# Reading a nanobody's interface with CusF

Our starting design is a nanobody modelled against CusF, a copper and silver efflux protein from the Telluria group.

The target: MKTSIASAVLISIGLMLGSTASAQRHDEGGSTHGLSRTTGKGTITQIDLPAKKVTLDHEPIGKYKMEAGSHGFPIRSASTAAKVAVGDKVDFTIESRGNTMVITRLHKQK

The starting nanobody: QVQLQESGGGLVQPGGSLRLSCAASGRTFSIDEVSWFRQAPGKEREFVATAVFSADKTFYADSVQGRFTVSRDNAKNTVYLQMNSLKPEDTAVYYCAIDDPSGFGPSDYYWGQGTQVTVSS

The predicted pose of the binder on its target:
Amino acid sequence: MKTSIASAVLISIGLMLGSTASAQRHDEGGSTHGLSRTTGKGTITQIDLPAKKVTLDHEPIGKYKMEAGSHGFPIRSASTAAKVAVGDKVDFTIESRGNTMVITRLHKQK
Amino acid sequence: QVQLQESGGGLVQPGGSLRLSCAASGRTFSIDEVSWFRQAPGKEREFVATAVFSADKTFYADSVQGRFTVSRDNAKNTVYLQMNSLKPEDTAVYYCAIDDPSGFGPSDYYWGQGTQVTVSS
């Protein structure tokens, strides 16, 4: 069913909203103009390119006080996920500015 | 500003083939990433394919896997959707979409105006 993919994306969006940090007033992670950046590790469990989202079963992400678990994250574009697949263990980079959080890099672990 | 125009649609019998084109005009950039969607009357727009040419990767919806192929002509800044073994279920307006490169967060799409494909016996 084609709509099943869209439904999964919507569920991931809801979880991501709950995980998105509020706009940071001050961020020292190499930020310029309110940008912040951090890294994490996890396993890809879903890729939804039409919605520009991935779901990761990830280790804790301390900068965002995010516990280990399964969360959906937006990706910047389809090219962000072009070299990875479901089941891959990855290192990932999250960038945030204001209320926007996005994965900008996904690298398959060796 | 970018304008996208699909072409190549038409009426075809089941089992036939069509090749759709998606041409970008205006002040454009090379198309590295393109998505194709389709929408049948009374249905939600559905994903067909996404290609990332720099990574030599194309992702297809299950319903079209093995029948549709995305390609591009760099010299013409044009993307193609080759549609083989067409079925009545493939009847829809087909849209190409490319990422808006100007944003910070998840990219919005620039959409074409669509081209009608009708597969009827």

Numbering runs sequentially along each chain, not by an antibody scheme. Every structure and binding change here is computed, with nothing measured in the lab.

The nanobody's Glu33, in CDR1, meets target residues 77 to 79, around a short helix. CDR2 lies against the target's Leu49 and residues 78 to 83, while framework Phe47 touches target Pro50. In CDR3, Phe104 rests on the target's strands, and Asp99 forms a salt bridge with target Lys52.

Each round is compared with the best design so far, which we call the reference.

## Round 1: Positions 33, 55 and 104

Here we examine Glu33 to Gln, Ala55 to Val and Phe104 to Leu. Predicted binding is diminished.

The variant has no reliable placement, so we know only the old contacts. Glu33 hydrogen-bonds to the backbone of target Ala78 and Ser79, Ala55 touches target Lys83, and Phe104 covers a patch including target Arg97 and Val102. Any of the three edits could be responsible.

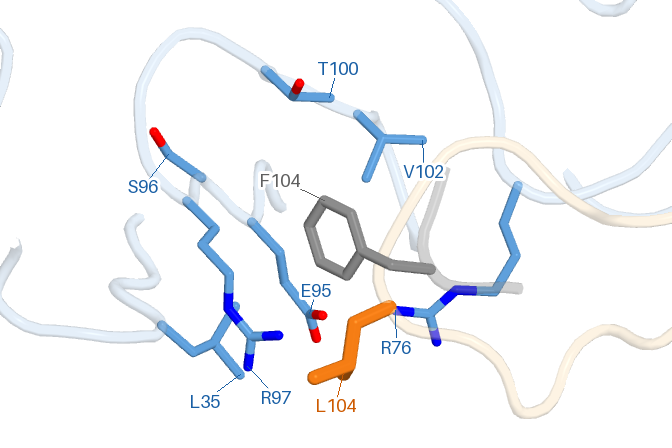
Phe104 to Leu near target Glu95, Arg97 and Val102, with the old side chain gray, the new one orange and target residues blue. Throughout, dashed lines are the polar contacts of just the one model drawn; only those that persist from model to model count as bonds in the text.

## Round 2: Position 99

With Asp99 changed to Ser in CDR3, the nanobody's predicted hold stays about the same.

The pose shifts, and serine only grazes target Lys52. The lost salt bridge apparently contributes little, perhaps because water competes well for surface charges. We keep the starting design.

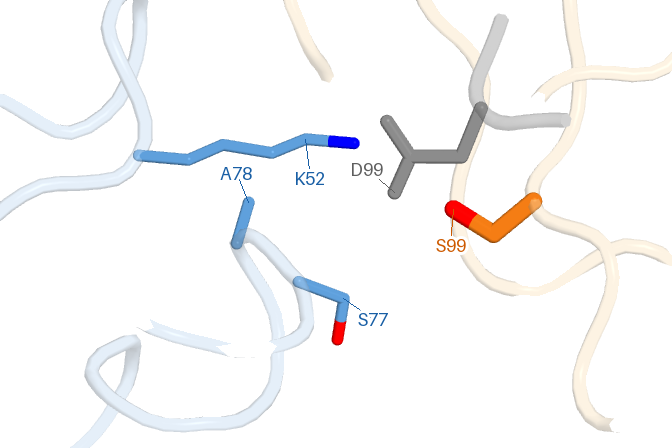
Asp99 to Ser, with target Lys52, Ser77 and Ala78.

## Round 3: Position 99

For the Asp99 to Pro variant, predicted binding strength grows.

Proline trades the salt bridge for contact with target Ser77, and in the shifted pose the nanobody's Phe59 reaches target Pro50. Serine also removes the charge, so the gain probably comes from proline's packing or its stiffening of the loop. This becomes the reference.

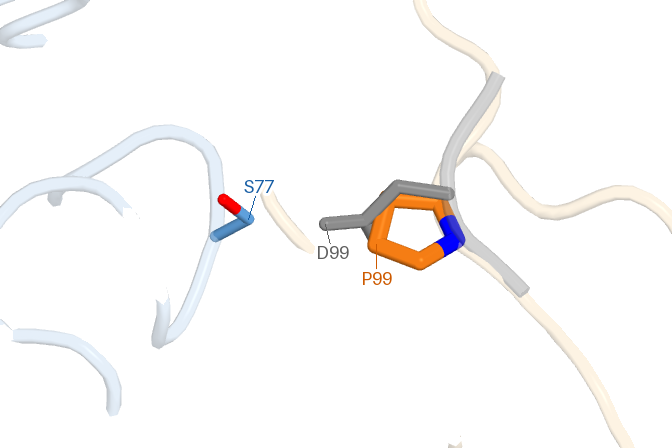
Asp99 to Pro beside target Ser77, with the old binder overlaid on the new pose.

## Round 4: Position 105

Against the reference, the Gly105 to Ala variant is predicted to be the weaker binder.

This CDR3 glycine brushes target Arg76. Alanine brushes target Val102 as well, and the pose moves. Such faint contacts do not explain the loss.

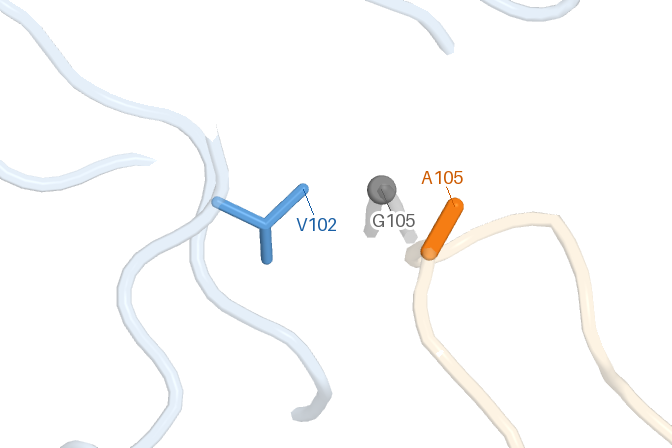
Gly105 to Ala beside target Val102, with the old binder overlaid on the new pose.

## Round 5: Position 106

Changing Pro106 to Trp in CDR3 weakens predicted binding.

In the reference, proline lies against target Lys52 and hydrogen-bonds to it through the backbone. Tryptophan keeps the contact but loses the bond. As the pose shifts, the nanobody's Tyr109 also gives up its bond to that lysine and meets target Ser77. A compact, rigid residue seems to position this loop better.

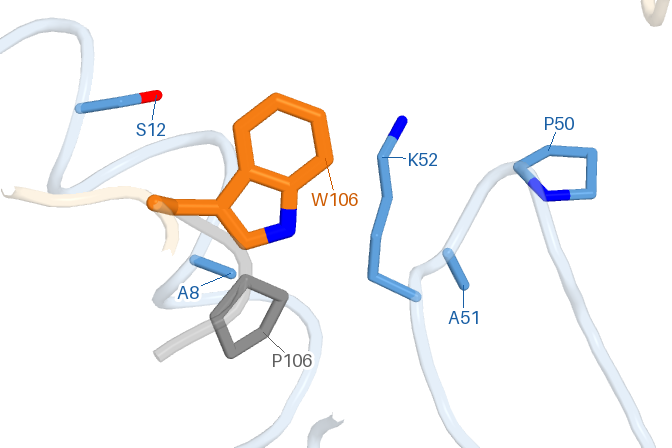
Pro106 to Trp near target Pro50, Ala51 and Lys52, with the old binder overlaid on the new pose.

## Round 6: Position 109

Carrying Tyr109 to Val in CDR3, the nanobody is predicted to bind more strongly than the reference.

Tyrosine hydrogen-bonds to target Lys52, which valine hardly reaches. That bond is evidently dispensable, though the contacts leave the gain unexplained. Val109 joins the reference.

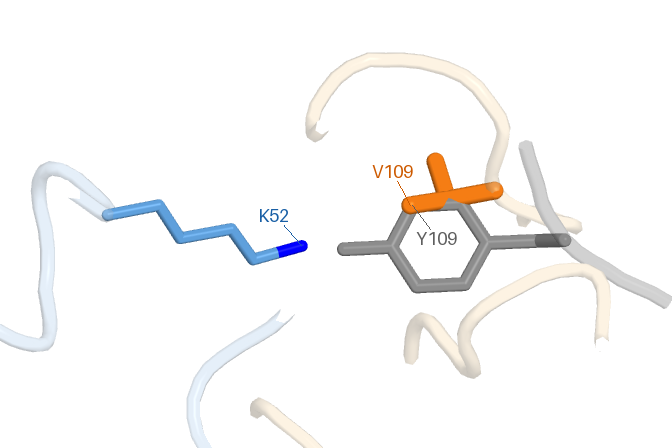
Tyr109 to Val, with target Lys52.

## Round 7: Position 57

Next we examine Lys57 to Leu in CDR2. Predicted binding is essentially unaffected.

Leucine still rests on target Ala82 but cannot make lysine's hydrogen bond to its backbone. The nanobody's Ala55 also loses touch with target Lys83. A nonpolar contact appears sufficient here, but the reference keeps lysine.

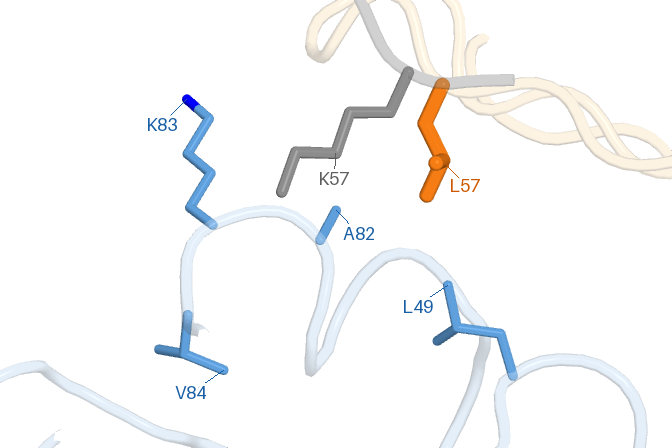
Lys57 to Leu, with target Leu49, Ala82 and Lys83.

## Round 8: Position 55

With Ala55 changed to Gly in CDR2, the predicted hold loosens.

Alanine nestles against target Ala82 and Lys83, while glycine only skims Ala82. In the altered pose, the nanobody's Asp32 gains a hydrogen bond to target Ser79, and its Phe104 loses a backbone bond to target Arg76. That single methyl group may help seat the loop.

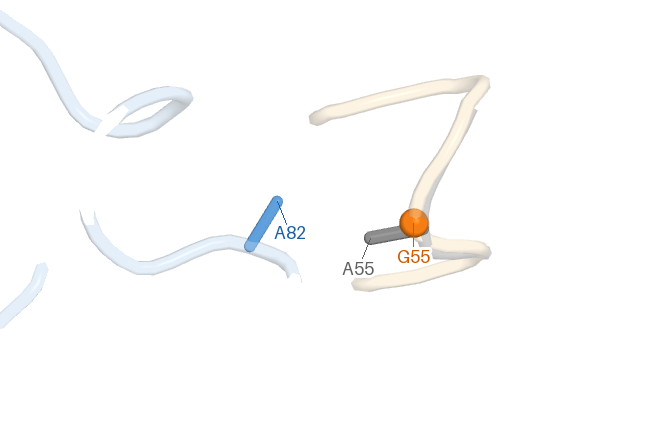
Ala55 to Gly beside target Ala82, with the old binder overlaid on the new pose.

## Round 9: Positions 52, 104 and 105

For the variant combining Val52 to Gln, Phe104 to Thr and Gly105 to Asp, predicted binding strength shrinks sharply.

No dependable pose emerges. In the reference, Val52 sits on target Ala78, Ser79 and Ala82, Phe104 covers the strands, and Gly105 lightly touches target Arg76 and Val102. Polar replacements plausibly spoil this packing, but we cannot separate their effects.

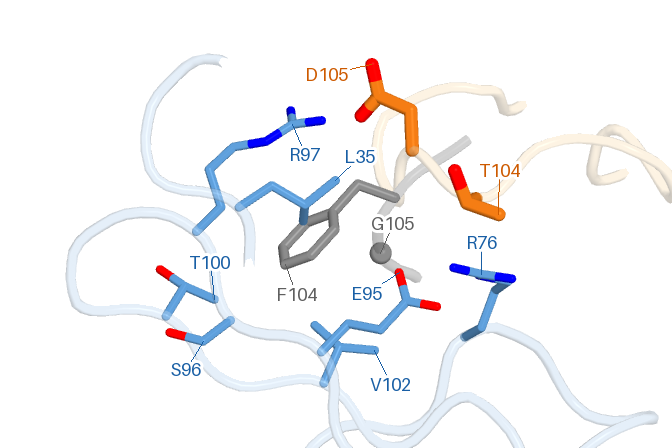
Phe104 to Thr and Gly105 to Asp, overlaid on the earlier pose near target Arg76, Arg97 and Val102.

## Round 10: Positions 56 and 57

Against the reference, the variant with Asp56 to Gly and Lys57 to Leu is predicted to be the stronger binder.

Neither residue at 56 makes a lasting target contact. Leu57 again forgoes lysine's hydrogen bond, but now reaches target Leu49 as well as Ala82. The pose shifts, costing the nanobody's Pro106 its bond to target Lys52. Since leucine alone was neutral, glycine may let CDR2 bend toward this nonpolar patch. We carry both edits forward.

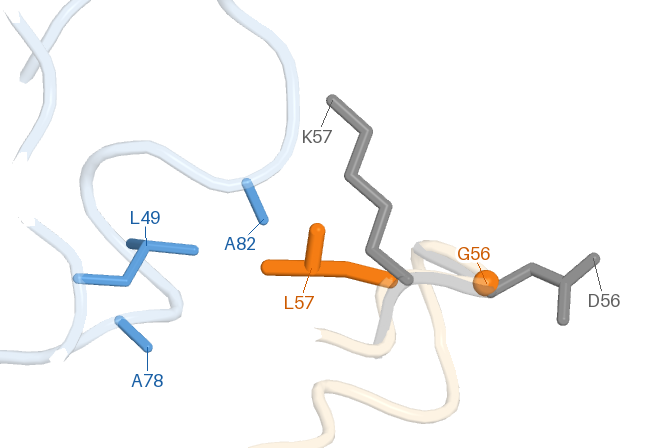
Asp56 to Gly and Lys57 to Leu near target Leu49, Ala78 and Ala82, with the old binder overlaid on the new pose.

## Round 11: Positions 57, 103 and 107

Together, Leu57 to Phe, Gly103 to Asp and Ser107 to Met greatly weaken predicted binding.

Phe57 adds target Ala78 to leucine's contacts. Asp103 exchanges glycine's backbone bond to target Arg76 for a salt bridge with target Lys2, and Met107 touches target Leu10 where serine had no steady partner. Meanwhile, the shifted nanobody loses the bonds from its Glu33 to target Ser79 and its Phe104 to target Arg76, and its Pro99 leaves target Ser77. New contacts apparently fail to compensate for disturbing the central ones.

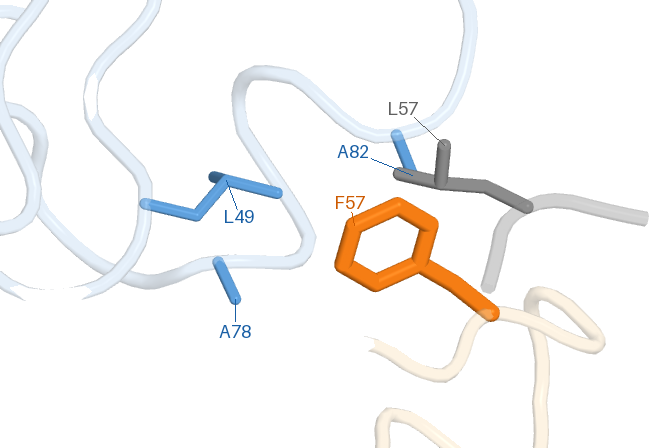
Leu57 to Phe, with target Leu49, Ala78 and Ala82.

## Round 12: Positions 104 and 108

Carrying Phe104 to Leu and Asp108 to Glu, the nanobody is predicted to bind far more weakly than the reference.

The variant cannot be placed with confidence. Asp108 has no regular target partner, whereas Phe104 spreads across target residues 95 to 97, Thr100 and Val102. Losing that broad ring is the likelier cause, though neither edit is tested alone.

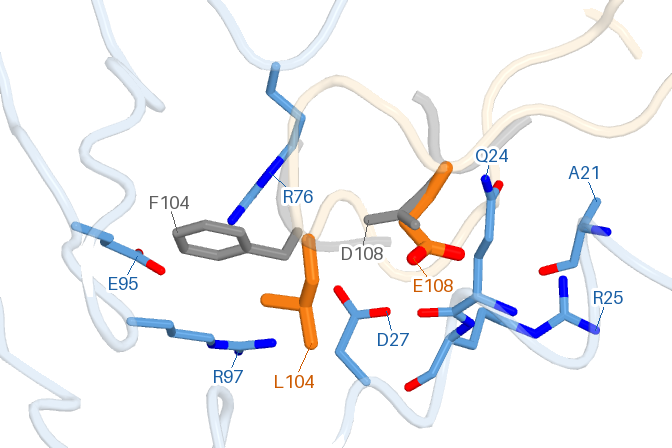
Phe104 to Leu and Asp108 to Glu, overlaid on the earlier pose near target Arg76, Glu95 and Arg97.

## Round 13: Positions 59, 100 and 105

Here we examine Phe59 to Tyr, Asp100 to Lys and Gly105 to Tyr. Predicted binding is enhanced.

Tyr59 preserves the contacts with target Leu49 and Pro50, and the nanobody's position 100 still has no steady partner. Tyr105 rests on target Thr100, replacing glycine's faint contacts. In the new pose, the nanobody's Phe104 releases target Ser96 and Thr100 and loses its bond to target Arg76, while its Pro106 regains the bond to target Lys52.

So position 105 can accept a large side chain, despite the alanine result. No single edit earns the credit, and all three enter the reference.

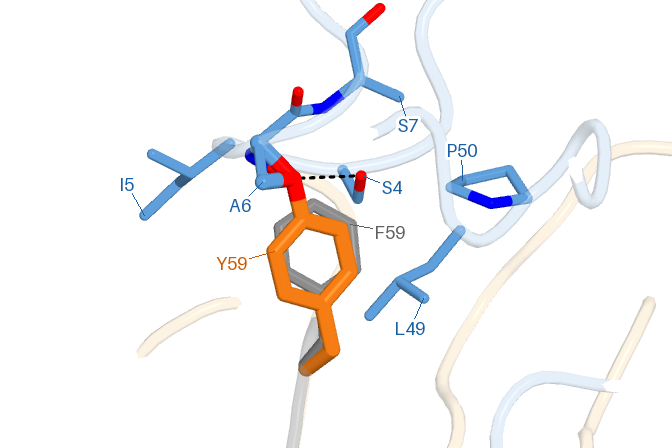
Phe59 to Tyr near target Leu49 and Pro50, with the old binder overlaid on the new pose.

## Round 14: Positions 33, 104 and 106

With Glu33 to Thr, Phe104 to Asn and Pro106 to Trp, the predicted hold loosens drastically.

There is no trustworthy pose to inspect. The edits remove the glutamate bonded to target residues 77 to 79, the ring on the strands, and the proline against target Lys52 and Pro74. Trp106 was unfavorable alone earlier, but all three may contribute.

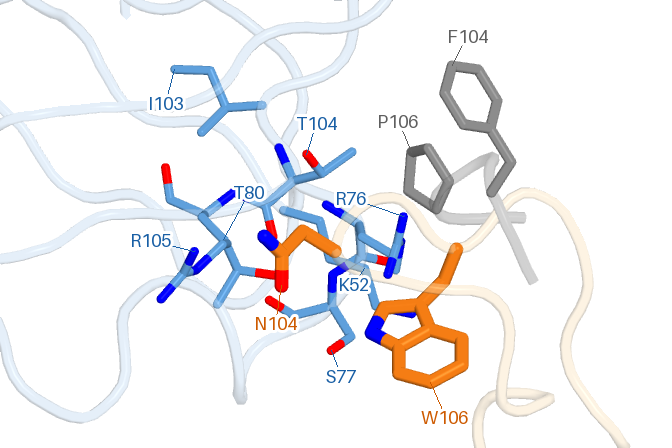
Phe104 to Asn and Pro106 to Trp, overlaid on the earlier pose near target Lys52, Arg76 and Thr104.

## Round 15: Position 33

For the Glu33 to Tyr variant, predicted binding strength falls steeply.

This edit alone leaves no convincing pose. Glutamate hydrogen-bonds to target Ser77 and Ser79 and to the backbone of target Ala78 and Ser79. A carboxylate suits the exposed amide groups at the start of a helix, and a bulky, neutral tyrosine probably cannot reproduce that network.

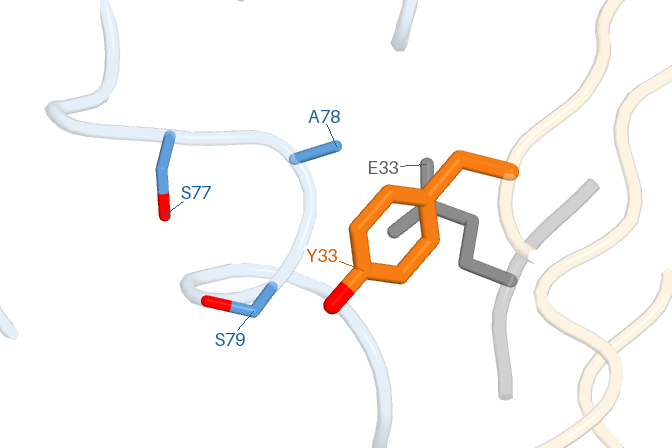
Glu33 to Tyr, with target Ser77, Ala78 and Ser79.

## Round 16: Position 59

Against the reference, the Tyr59 to His variant is predicted to bind about equally well.

Although the pose shifts, histidine still lies against target Leu49 and Pro50, suggesting that several flat rings can serve here. We keep tyrosine.

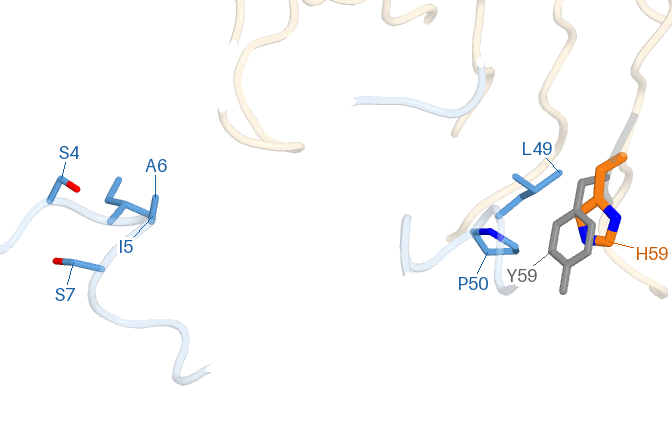
Tyr59 to His near target Leu49 and Pro50, with the old binder overlaid on the new pose.

## What the target wants

The best design comes from round 13 and carries Gly56, Leu57, Tyr59, Pro99, Lys100, Tyr105 and Val109. Its modelled interface is confident, and its predicted binding is far stronger than at the start.

The final nanobody: QVQLQESGGGLVQPGGSLRLSCAASGRTFSIDEVSWFRQAPGKEREFVATAVFSAGLTYYADSVQGRFTVSRDNAKNTVYLQMNSLKPEDTAVYYCAIPKPSGFYPSDVYWGQGTQVTVSS

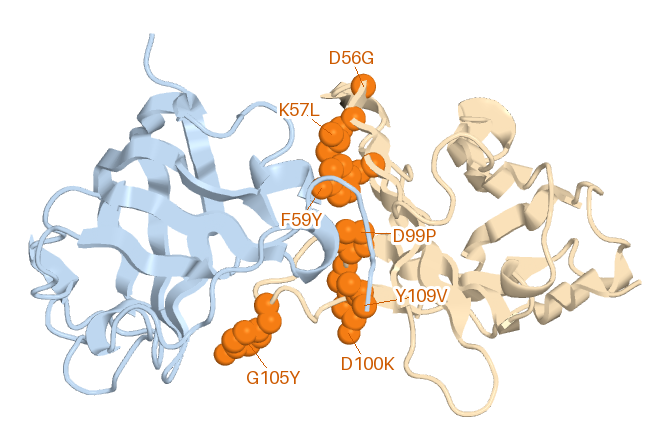
The final complex, with the target pale blue, the binder pale orange and side chains changed from the start as orange spheres.

The predictions favor keeping the nanobody's Glu33 as a hydrogen-bonding anchor at target residues 77 to 79. They also favor its Phe104 on the target's strands, although that residue is only ever replaced alongside others.

In CDR2, they favor nonpolar packing: Val52 and Ala55 along target residues 78 to 83, Leu57 paired with Gly56 to reach target Leu49, and a ring at 59 over target Leu49 and Pro50. In CDR3, they favor Pro99 against target Ser77, Pro106 against target Lys52, and valine over tyrosine at 109. Gly103 bonds to target Arg76 and Tyr105 touches target Thr100, though neither's contribution is isolated.

On the nanobody, the predictions argue against tyrosine at 33, glycine at 55, alanine at 105 and tryptophan at 106. They give little reason to preserve a salt bridge to target Lys52, or to chase the target's amino-terminal segment at the expense of the central contacts.